# Side-chain swaps in a nanobody modelled against YhjD

The target was YhjD from Bacillales, possibly a single domain of it: MTRIPEEVRDMIDQAIYLPMTISILNRDLSVVEKSPFKLKQPYLHLIEESLKLAQKDLQQVKRELHRQKIKVTKIKHDEAFTMYSFLYQGYEEQHNYFNPRIRNKVCELLTEYLVKV

The starting binder was a nanobody (VHH): EVQLLESGGGEVQPGGSLRLSCAASGSTFSDDFMSWYRQAPGKQREWVSTIDSDGDTFYAESVKGRFTISRDNAKNTLYLQMSSLRAEDTAVYYCARIPPYGRVRGKPAQYWGQGTLVTVKP

Folding the sequences together gives this model.
Amino acid sequence: MTRIPEEVRDMIDQAIYLPMTISILNRDLSVVEKSPFKLKQPYLHLIEESLKLAQKDLQQVKRELHRQKIKVTKIKHDEAFTMYSFLYQGYEEQHNYFNPRIRNKVCELLTEYLVKV
Amino acid sequence: EVQLLESGGGEVQPGGSLRLSCAASGSTFSDDFMSWYRQAPGKQREWVSTIDSDGDTFYAESVKGRFTISRDNAKNTLYLQMSSLRAEDTAVYYCARIPPYGRVRGKPAQYWGQGTLVTVKP
């Protein structure tokens, strides 16, 4: 079992998922800008505000990881799994993330940001 | 100690079927992701299929519709039913036990069997 408390693990998960969410939002911003939508501005505004919120949250997560001296490093991946190394309180733990689950979590997170705006 | 032992490999004609088994040790089998990987001579090991702890199944595109992964948690055994076999399925097949949780220092994050050879004759 992991030595990492649940609240710390949730923060580490956000540090993994938020950059992916932001990358998707940045790509989608470009897609909407070039799209044939009749009135683009509401969708551009939605994506831009979602980006601001996600970037703010990522900054907070990064500051907290630094304060707790937690390091998250991607060490390998294949079609099904991405493995991360977590350094926490002088201990290393290696965690397997299942790629379809990563995608689902990023989708959920993206949805949450879009709804908040 | 975590041990994985594959069986059921052999020679088969194209279009044939084989069923692979993987006996796993340990009481936490039901909590782990179980996977099949394969490695053809001179190639990198590639993912074939995964079954998660809830019994949900996932397949590489190259084997969808032909292979079925299953598990028996009471027997700590993983299975791969292979059908409609093709020459490109020839490989050593490896069972992998992939805990969803982190591992403490000094223990592998993933566990692998020794492999069982499947040969699909031309």
């Amino acid at each position: 079992m992991t030595r990492i408390p649940e609240e710390v693990r949730d923060m580490i998960d956000q540090a993994i998922y938020l950059p992916m969410t932001i990358s998707i939002l940045n790509r989608d911003l470009s897609v909407v800008e070039k799209s044939p939508f009749k009135l683009k501005q509401p969708y551009l505004h939605l994506i831009e505000e979602s980006l601001k919120l996600a970037q703010k949250d990522l900054q907070q997560v990064k500051r907290e990881l630094h304060r707790q001296k937690i390091k998250v490093t991607k060490i390998k991946h294949d079609e099904a799994f991405t493995m991360y190394s977590f350094l926490y309180q002088g201990y290393e733990e290696q965690h397997n993330y299942f790629n379809p689950r990563i995608r689902n979590k990023v989708c959920e997170l993206l949805t949450e940001y879009l709804v908040k705006v | 100690e975590v041990q994985l032992l594959e069986s059921g490999g052999g020679e088969v004609q194209p279009g044939g079927s084989l069923r692979l088994s993987c006996a796993a040790s340990g009481s936490t089998f039901s909590d782990d992701f179980m996977s099949w990987y394969r490695q053809a001579p001179g190639k990198q090991r590639e993912w074939v299929s995964t079954i998660d702890s809830d019994g949900d199944t996932f397949y590489a595109e190259s084997v969808k519709g032909r292979f079925t992964i299953s598990r028996d948690n009471a027997k700590n055994t993983l299975y791969l039913q292979m059908s409609s076999l093709r020459a490109e399925d020839t490989a050593v097949y490896y069972c992998a036990r992939i805990p969803p949780y982190g591992r403490v220092r000094g223990k592998p994050a993933q566990y692998w069997g020794q492999g069982t050879l499947v040969t699909v004759k031309p």

Residues are numbered sequentially along each chain, not by an antibody scheme. All structures and binding outcomes were computed predictions, and none was measured.

The site lay mostly on target strands bearing Phe81, Met83 and the stretch from Tyr91 to Phe98, bordered by loops and by helix residues Pro100 and Arg101. The binder's Phe33 (CDR1), Thr50 and Phe58 (CDR2) and Ile98 (CDR3) gathered around the two target phenylalanines. Its framework residues Tyr37 and Trp47 met the target loop from Asp78 to Ala80, while CDR3 ran along the strands.

## p.Ser35Leu, p.Ile98Trp and p.Gln110Met

The first variant combined p.Ser35Leu, p.Ile98Trp and p.Gln110Met, and computed binding fell far below that of the start. Binder Ser35 had grazed target Phe81, Ile98 had rested on target Phe81 and Asn96, and Gln110 had hydrogen-bonded to that asparagine. The variant could not be placed reliably, so crowding by the added bulk was only a possible cause.

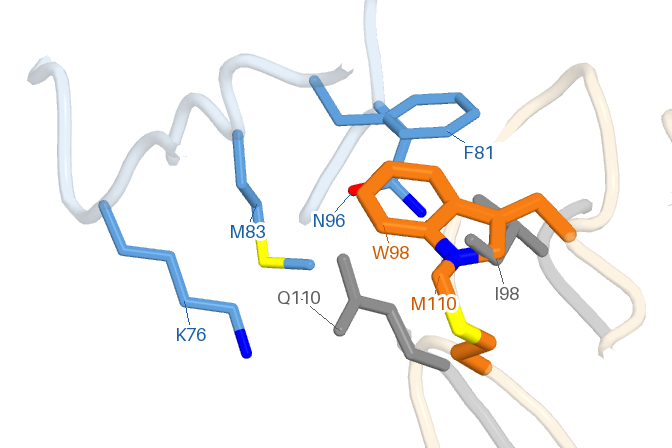
Swaps p.Ile98Trp and p.Gln110Met near target Phe81, Met83 and Asn96, with old side chains gray, new ones orange and target residues blue. Each close-up shows one of several predicted models, with close polar atoms joined by dashes; the discussion ignores those that don't recur across predictions.

## p.Ser35Ile

On its own, p.Ser35Ile in CDR1 gave a much poorer predicted binder, again with no dependable model of the complex. Serine had made only slight contact with target Phe81, but the space around it may have been too tight for a branched hydrocarbon.

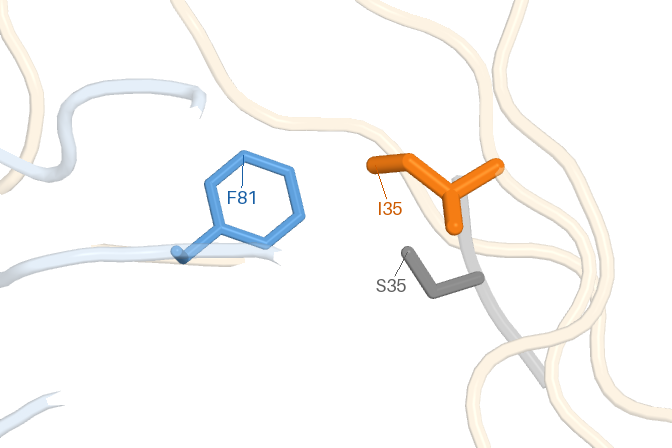
The p.Ser35Ile swap beside target Phe81.

## p.Phe33Ser, p.Ser35Asp and p.Gln110His

Together, p.Phe33Ser, p.Ser35Asp and p.Gln110His sent computed binding sharply down and left the binding geometry uncertain. They removed a ring from target Phe81 and Phe98, introduced a charge near that nonpolar patch, and replaced an amide bonded to target Asn96. Any of these could have contributed.

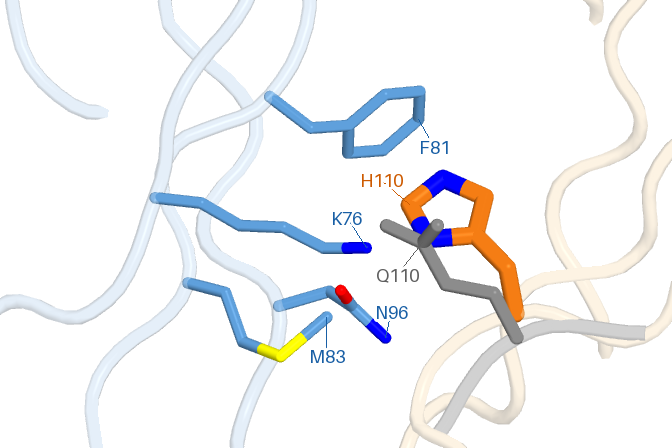
The p.Gln110His swap, with the variant overlaid on the earlier pose, near target Phe81, Met83 and Asn96.

## p.Gln110Trp

With p.Gln110Trp, computed binding was essentially unchanged, and the starting design remained the current lead. Glutamine had lain against target Met83, whereas tryptophan lay against target Phe81 and Asn96. Both hydrogen-bonded to that asparagine, suggesting an even trade of packing surfaces.

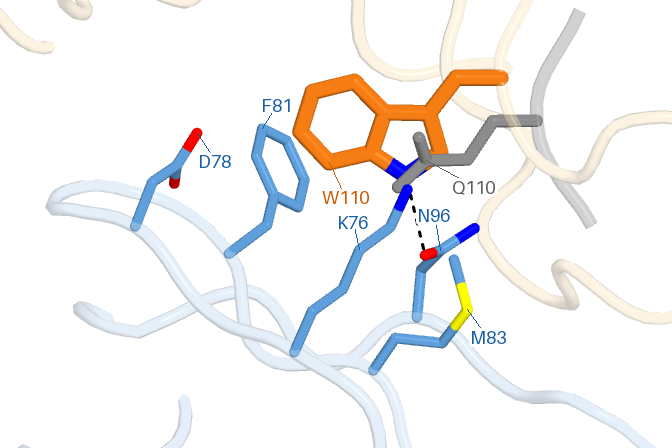
The p.Gln110Trp swap among target Phe81, Met83 and Asn96.

## p.Phe33Tyr

The swap p.Phe33Tyr made a better predicted binder, which became the current lead. Tyrosine sat against target Phe81 and Phe98 just as phenylalanine had, preserving the aromatic cluster. No new hydrogen bond appeared for its hydroxyl, so the contacts did not explain the gain.

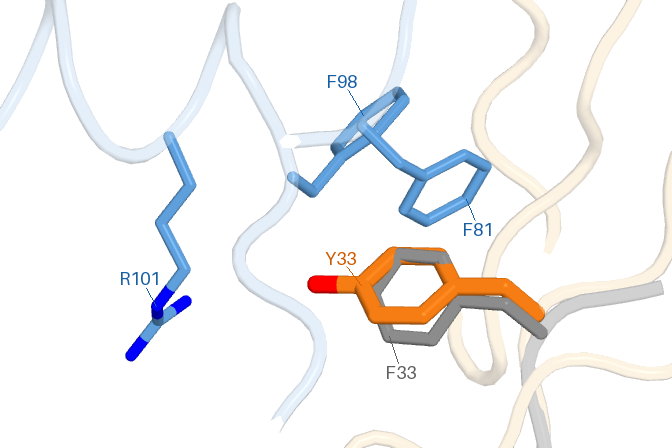
The p.Phe33Tyr swap with target Phe81, Phe98 and Arg101.

## p.Ile98Trp

When p.Ile98Trp was added to the Tyr33 design, computed binding dropped steeply. The indole still met target Phe81 and Asn96, and binder Asp52 gained a salt bridge to target Arg101. However, binder Gln110 lost its hold on target Met83 and Asn96, suggesting that the larger ring was accommodated at a neighbour's expense.

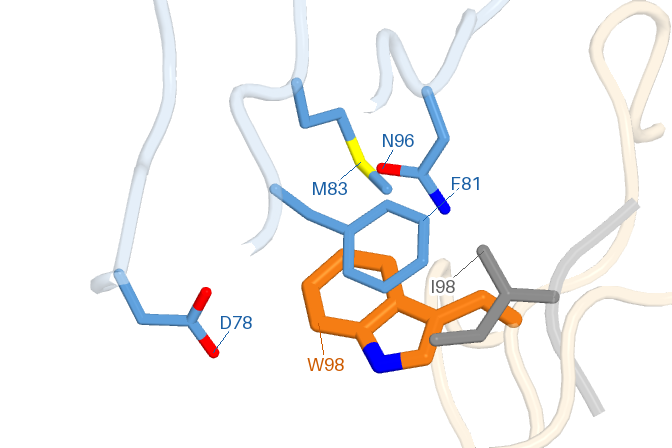
The p.Ile98Trp swap beside target Phe81, Met83 and Asn96.

## p.Phe29Ser

After p.Phe29Ser in CDR1, computed binding went up, and Ser29 joined Tyr33 in the current lead. Neither the old nor the new residue touched the target consistently. An indirect effect on the loop's shape was conceivable, but the contacts offered no explanation.

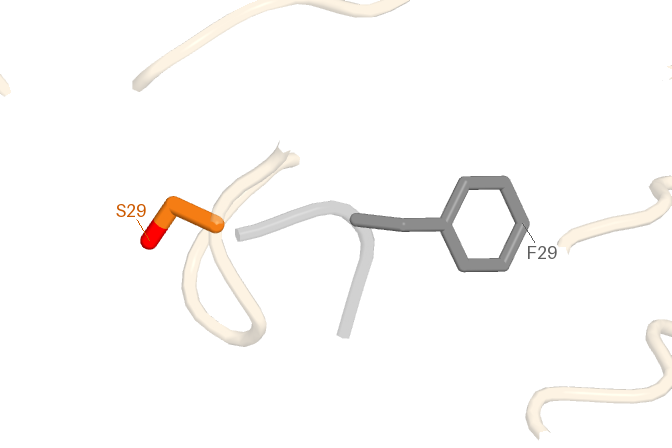
The p.Phe29Ser swap, with the old binder overlaid on the new pose and no target residue near enough to draw.

## p.Gln110Asp

The p.Gln110Asp variant was a poorer predicted binder than the current lead. Glutamine had packed against target Met83 and hydrogen-bonded to target Asn96, while aspartate only brushed them. In this setting, the shorter, charged side chain apparently could not do the same work.

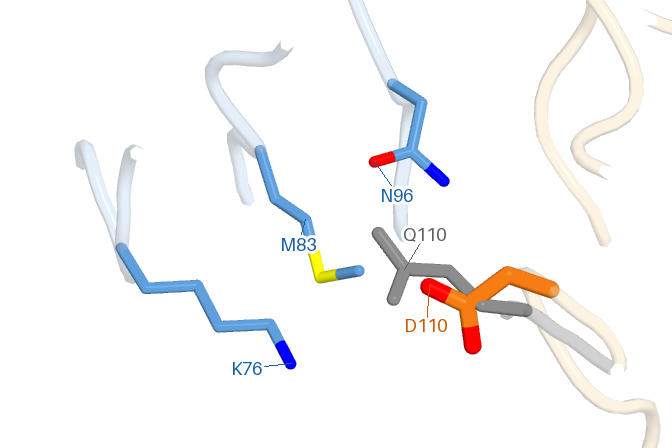
The p.Gln110Asp swap near target Lys76, Met83 and Asn96.

## p.Tyr33Val, p.Phe58Trp and p.Gly102Ala

Combining p.Tyr33Val, p.Phe58Trp and p.Gly102Ala lowered computed binding greatly, and no trustworthy pose emerged. Both original rings had touched target Phe98, with binder Phe58 also reaching target Pro100, and the glycine had made a backbone hydrogen bond to target His95. The effects on aromatic packing and on the CDR3 backbone could not be separated.

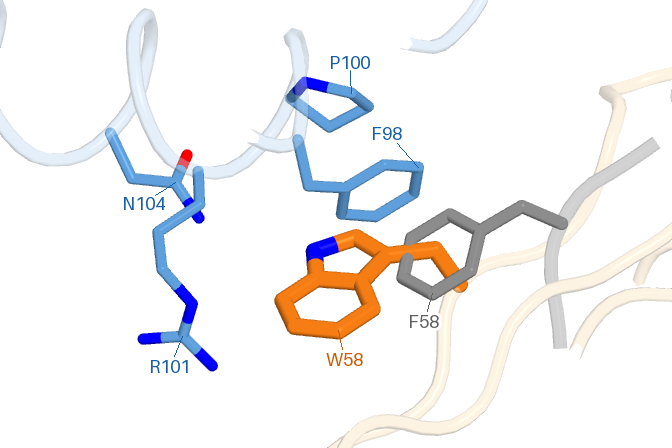
The p.Phe58Trp swap with target Phe98, Pro100 and Arg101.

## p.Ile98Leu

With p.Ile98Leu, computed binding went down. Leucine kept the contacts with target Phe81 and Asn96, but the backbone bond of binder Gly102 moved from target His95 to Gln94. Since the two side chains are isomers, branching may have mattered to how CDR3 settled.

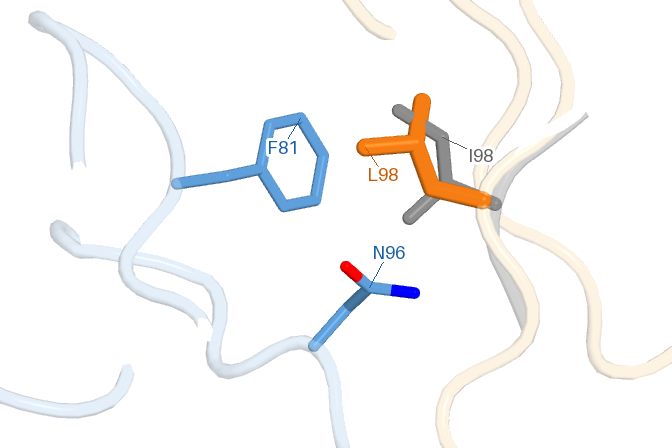
The p.Ile98Leu swap beside target Phe81 and Asn96.

## p.Gln110Ser

The swap p.Gln110Ser produced a poorer predicted binder. Packing on target Met83 and the hydrogen bond to target Asn96 both vanished, with no lasting contact in their place. Serine can form hydrogen bonds, but was probably too short to reach.

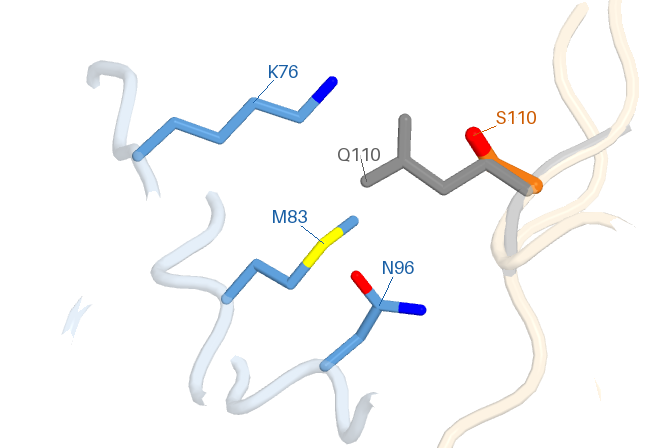
The p.Gln110Ser swap near target Lys76, Met83 and Asn96.

## p.Phe58Met, p.Pro99Tyr and p.Gly102Thr

A variant carrying p.Phe58Met, p.Pro99Tyr and p.Gly102Thr showed a large fall in computed binding. Methionine still covered target Phe98 and Pro100, tyrosine kept proline's backbone bond to target Asn96, and threonine's backbone paired with target Gln94 instead of His95. CDR3 gained bonds to target Met1, Thr2 and Asn96, while binder Ala109 left target Met83. These contacts did not readily account for so large a loss.

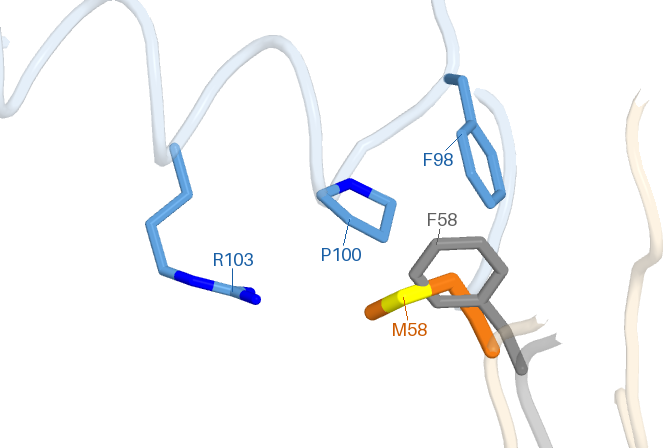
The p.Phe58Met swap with target Phe98, Pro100 and Arg103.

## p.Thr50Lys

Introducing p.Thr50Lys in CDR2 gave a far poorer predicted binder that could not be confidently positioned. Threonine had rested on target Phe98. A long, charged lysine was probably hard to fit among the surrounding rings and costly to remove from water.

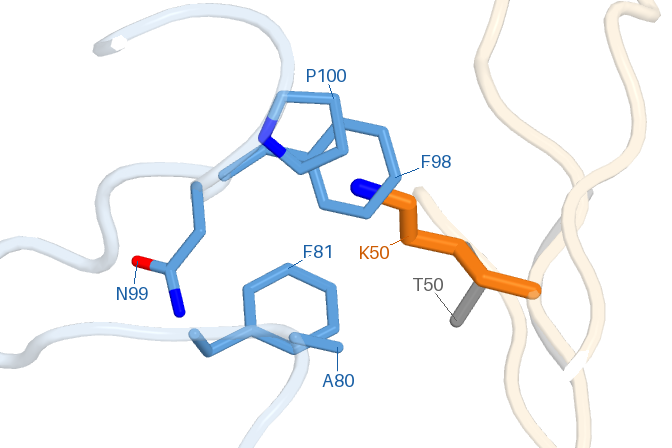
The p.Thr50Lys swap, with the variant overlaid on the earlier pose, near target Phe81, Phe98 and Pro100.

## p.Tyr33Asn

Under p.Tyr33Asn, computed binding dropped heavily. Tyrosine had spanned target Phe81 and Phe98, whereas asparagine reached only the former, and binder Gly102 switched its backbone bond from target His95 to Gln94. A small polar amide seemed a weak substitute for a broad aromatic face.

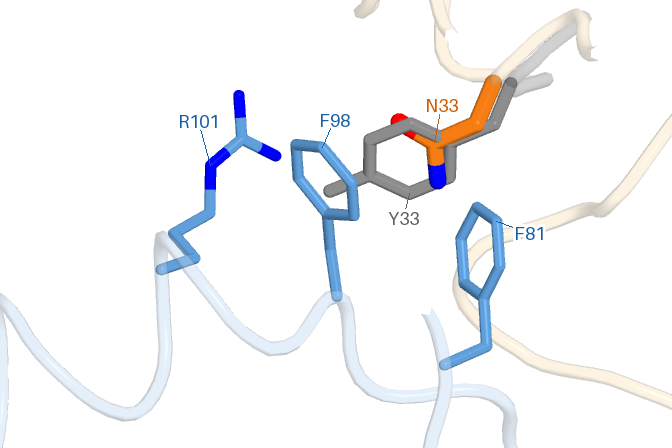
The p.Tyr33Asn swap beside target Phe81, Phe98 and Arg101.

## p.Arg103Gly, p.Ala109Leu and p.Gln110Thr

The CDR3 swaps p.Arg103Gly, p.Ala109Leu and p.Gln110Thr together reduced computed binding. Arginine had only skimmed target Glu93 and Gln94, but alanine and glutamine had both engaged target Met83 and Asn96. None of the replacements held a stable contact, and binder Gly102 lost its bond to target His95. New interactions elsewhere, including a salt bridge from binder Asp52 to target Arg101, apparently did not compensate.

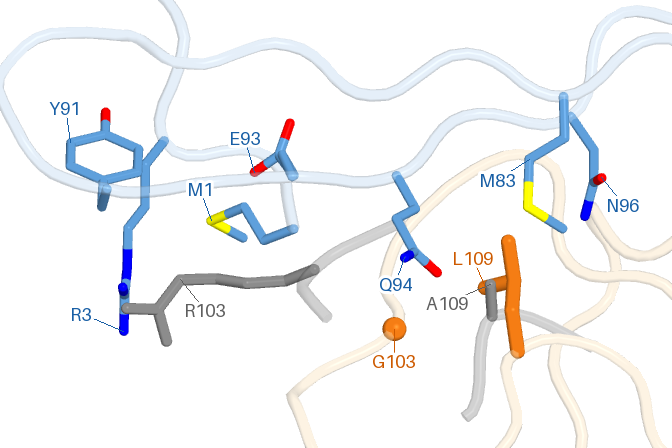
Swaps p.Ala109Leu and p.Arg103Gly among target Met83, Glu93, Gln94 and Asn96.

## p.Val104Leu

The swap p.Val104Leu left computed binding about level and was not kept. Both residues leaned on target Glu93 from CDR3, so the extra carbon appeared to find nothing new to cover.

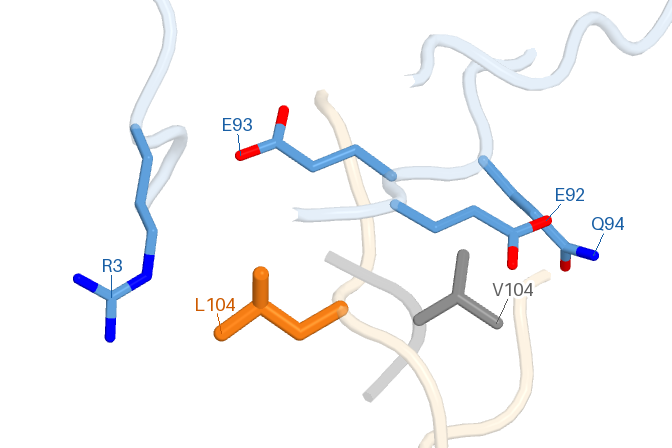
The p.Val104Leu swap near target Glu92, Glu93 and Gln94.

## p.Tyr33Leu

With p.Tyr33Leu, the nanobody became a much poorer predicted binder. Leucine still touched target Phe81 and Phe98, and binder Arg103 gained packing on target Gln94. Yet binder Pro99 and Ala109 lost their backbone bonds to target Asn96, and binder Gln110 left target Met83. Hydrophobicity alone seemed insufficient here, perhaps because a flat ring helped seat the wider interface.

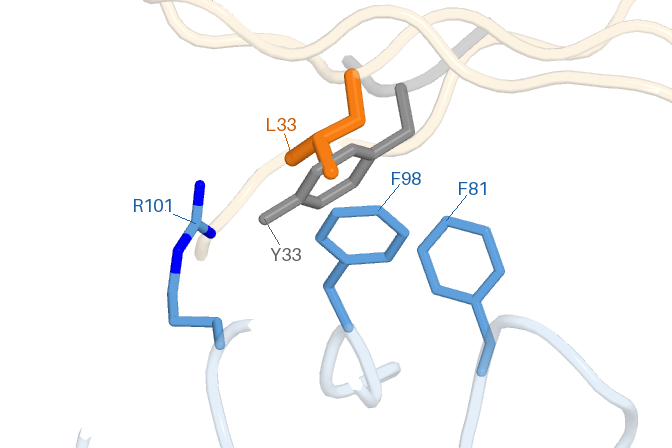
The p.Tyr33Leu swap with target Phe81, Phe98 and Arg101.

## p.Arg103Pro, p.Ala109Leu and p.Gln110Asp

When p.Arg103Pro, p.Ala109Leu and p.Gln110Asp were combined, computed binding went up, and all three entered the current lead. Proline, like arginine before it, touched the target only lightly. Leucine gave up alanine's backbone bond to target Asn96 but covered target Gln94 as well as Met83, and aspartate kept only the hydrogen bond to target Asn96. Binder Gly102 lost its bond to target His95, while binder Pro100 paired backbones with target Asn96 and binder Tyr101 reached target Met1 and Thr2.

Asp110 had been unfavorable alone, and Leu109 had belonged to a losing combination. Proline may have restrained the loop in a shape that suited them, but no single swap could be credited.

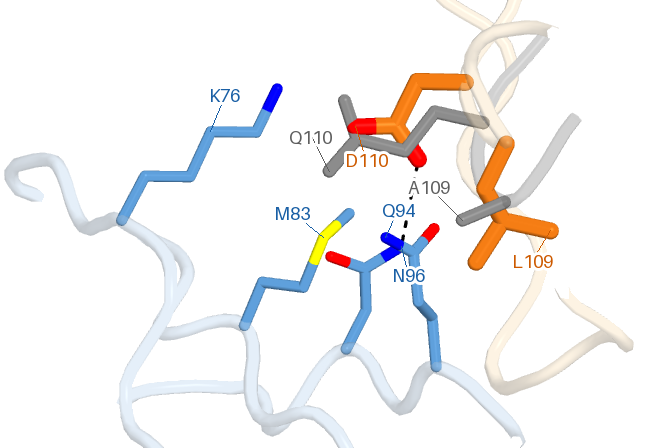
Swaps p.Ala109Leu and p.Gln110Asp beside target Met83, Gln94 and Asn96.

## p.Tyr33Trp, p.Thr50Phe and p.Gly102Ala

The combination of p.Tyr33Trp, p.Thr50Phe and p.Gly102Ala drove computed binding far down. Tryptophan kept target Phe81 but exchanged target Phe98 for Asn96, the new phenylalanine met both target rings, and alanine retained the backbone bond to target Gln94. Binder Trp47 gained contacts, and binder Phe58 shifted from target Pro100 to Arg101. The added bulk may have pushed the aromatic cluster into a less favorable arrangement.

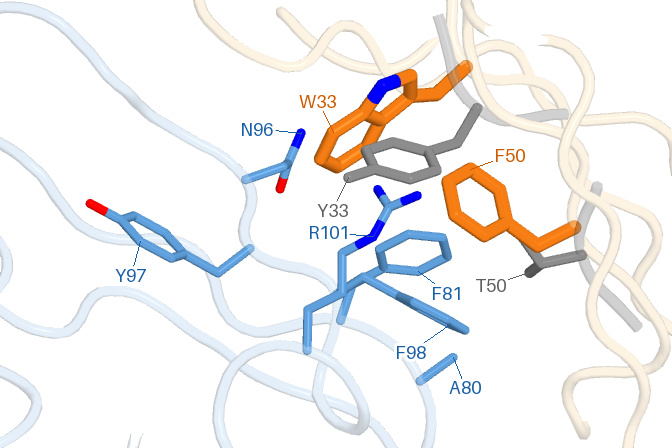
Swaps p.Tyr33Trp and p.Thr50Phe among target Phe81, Asn96, Phe98 and Arg101.

## The resulting design and the preferences of YhjD

The best design carried p.Phe29Ser, p.Phe33Tyr, p.Arg103Pro, p.Ala109Leu and p.Gln110Asp. It was a far better predicted binder than the start, with a confidently modelled interface.

Its sequence was: EVQLLESGGGEVQPGGSLRLSCAASGSTSSDDYMSWYRQAPGKQREWVSTIDSDGDTFYAESVKGRFTISRDNAKNTLYLQMSSLRAEDTAVYYCARIPPYGPVRGKPLDYWGQGTLVTVKP

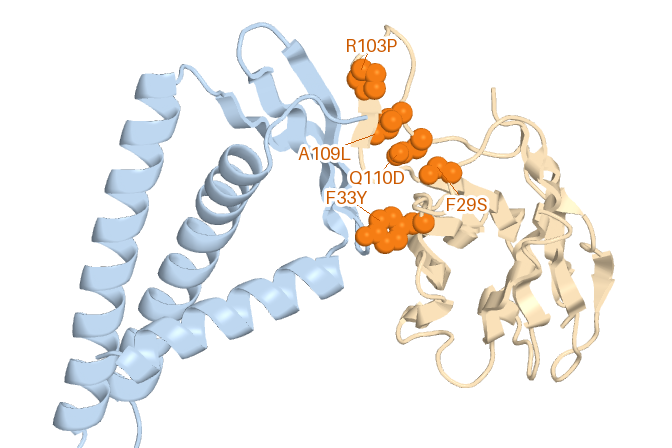
The whole final complex, with the target pale blue, the binder pale orange and side chains that differ from the start as orange spheres.

The predictions favored a closely fitted cluster around target Phe81 and Phe98. At binder position 33, tyrosine outdid phenylalanine, while leucine and asparagine fell far short. Position 98 preferred isoleucine to leucine or tryptophan. The binder's compact Thr50 and aromatic Phe58 completed the cluster, although Phe58 was never varied alone. Beside it, the unchanged binder residues Tyr37 and Trp47 held the target loop from Asp78 to Ala80.

Along the strands, the favored CDR3 used the backbone of Pro99, Pro100, Gly102 and Val104 to bond with target Asn96, Gln94 and Glu92, and its Tyr101 to reach the target's N-terminus. Every lead had a residue at position 110 that hydrogen-bonded to target Asn96. Binder Pro103, Leu109 and Asp110 were supported only as a set, with the leucine supplying nonpolar cover for target Met83, and Ser29 was favored despite having no steady contact.

The predictions argued against removing the ring at binder position 33, enlarging Ser35, placing lysine at position 50 or filling the cluster with larger rings. Extra contacts often accompanied lower computed binding, so the fit of the whole surface appeared to matter more than any one new bond.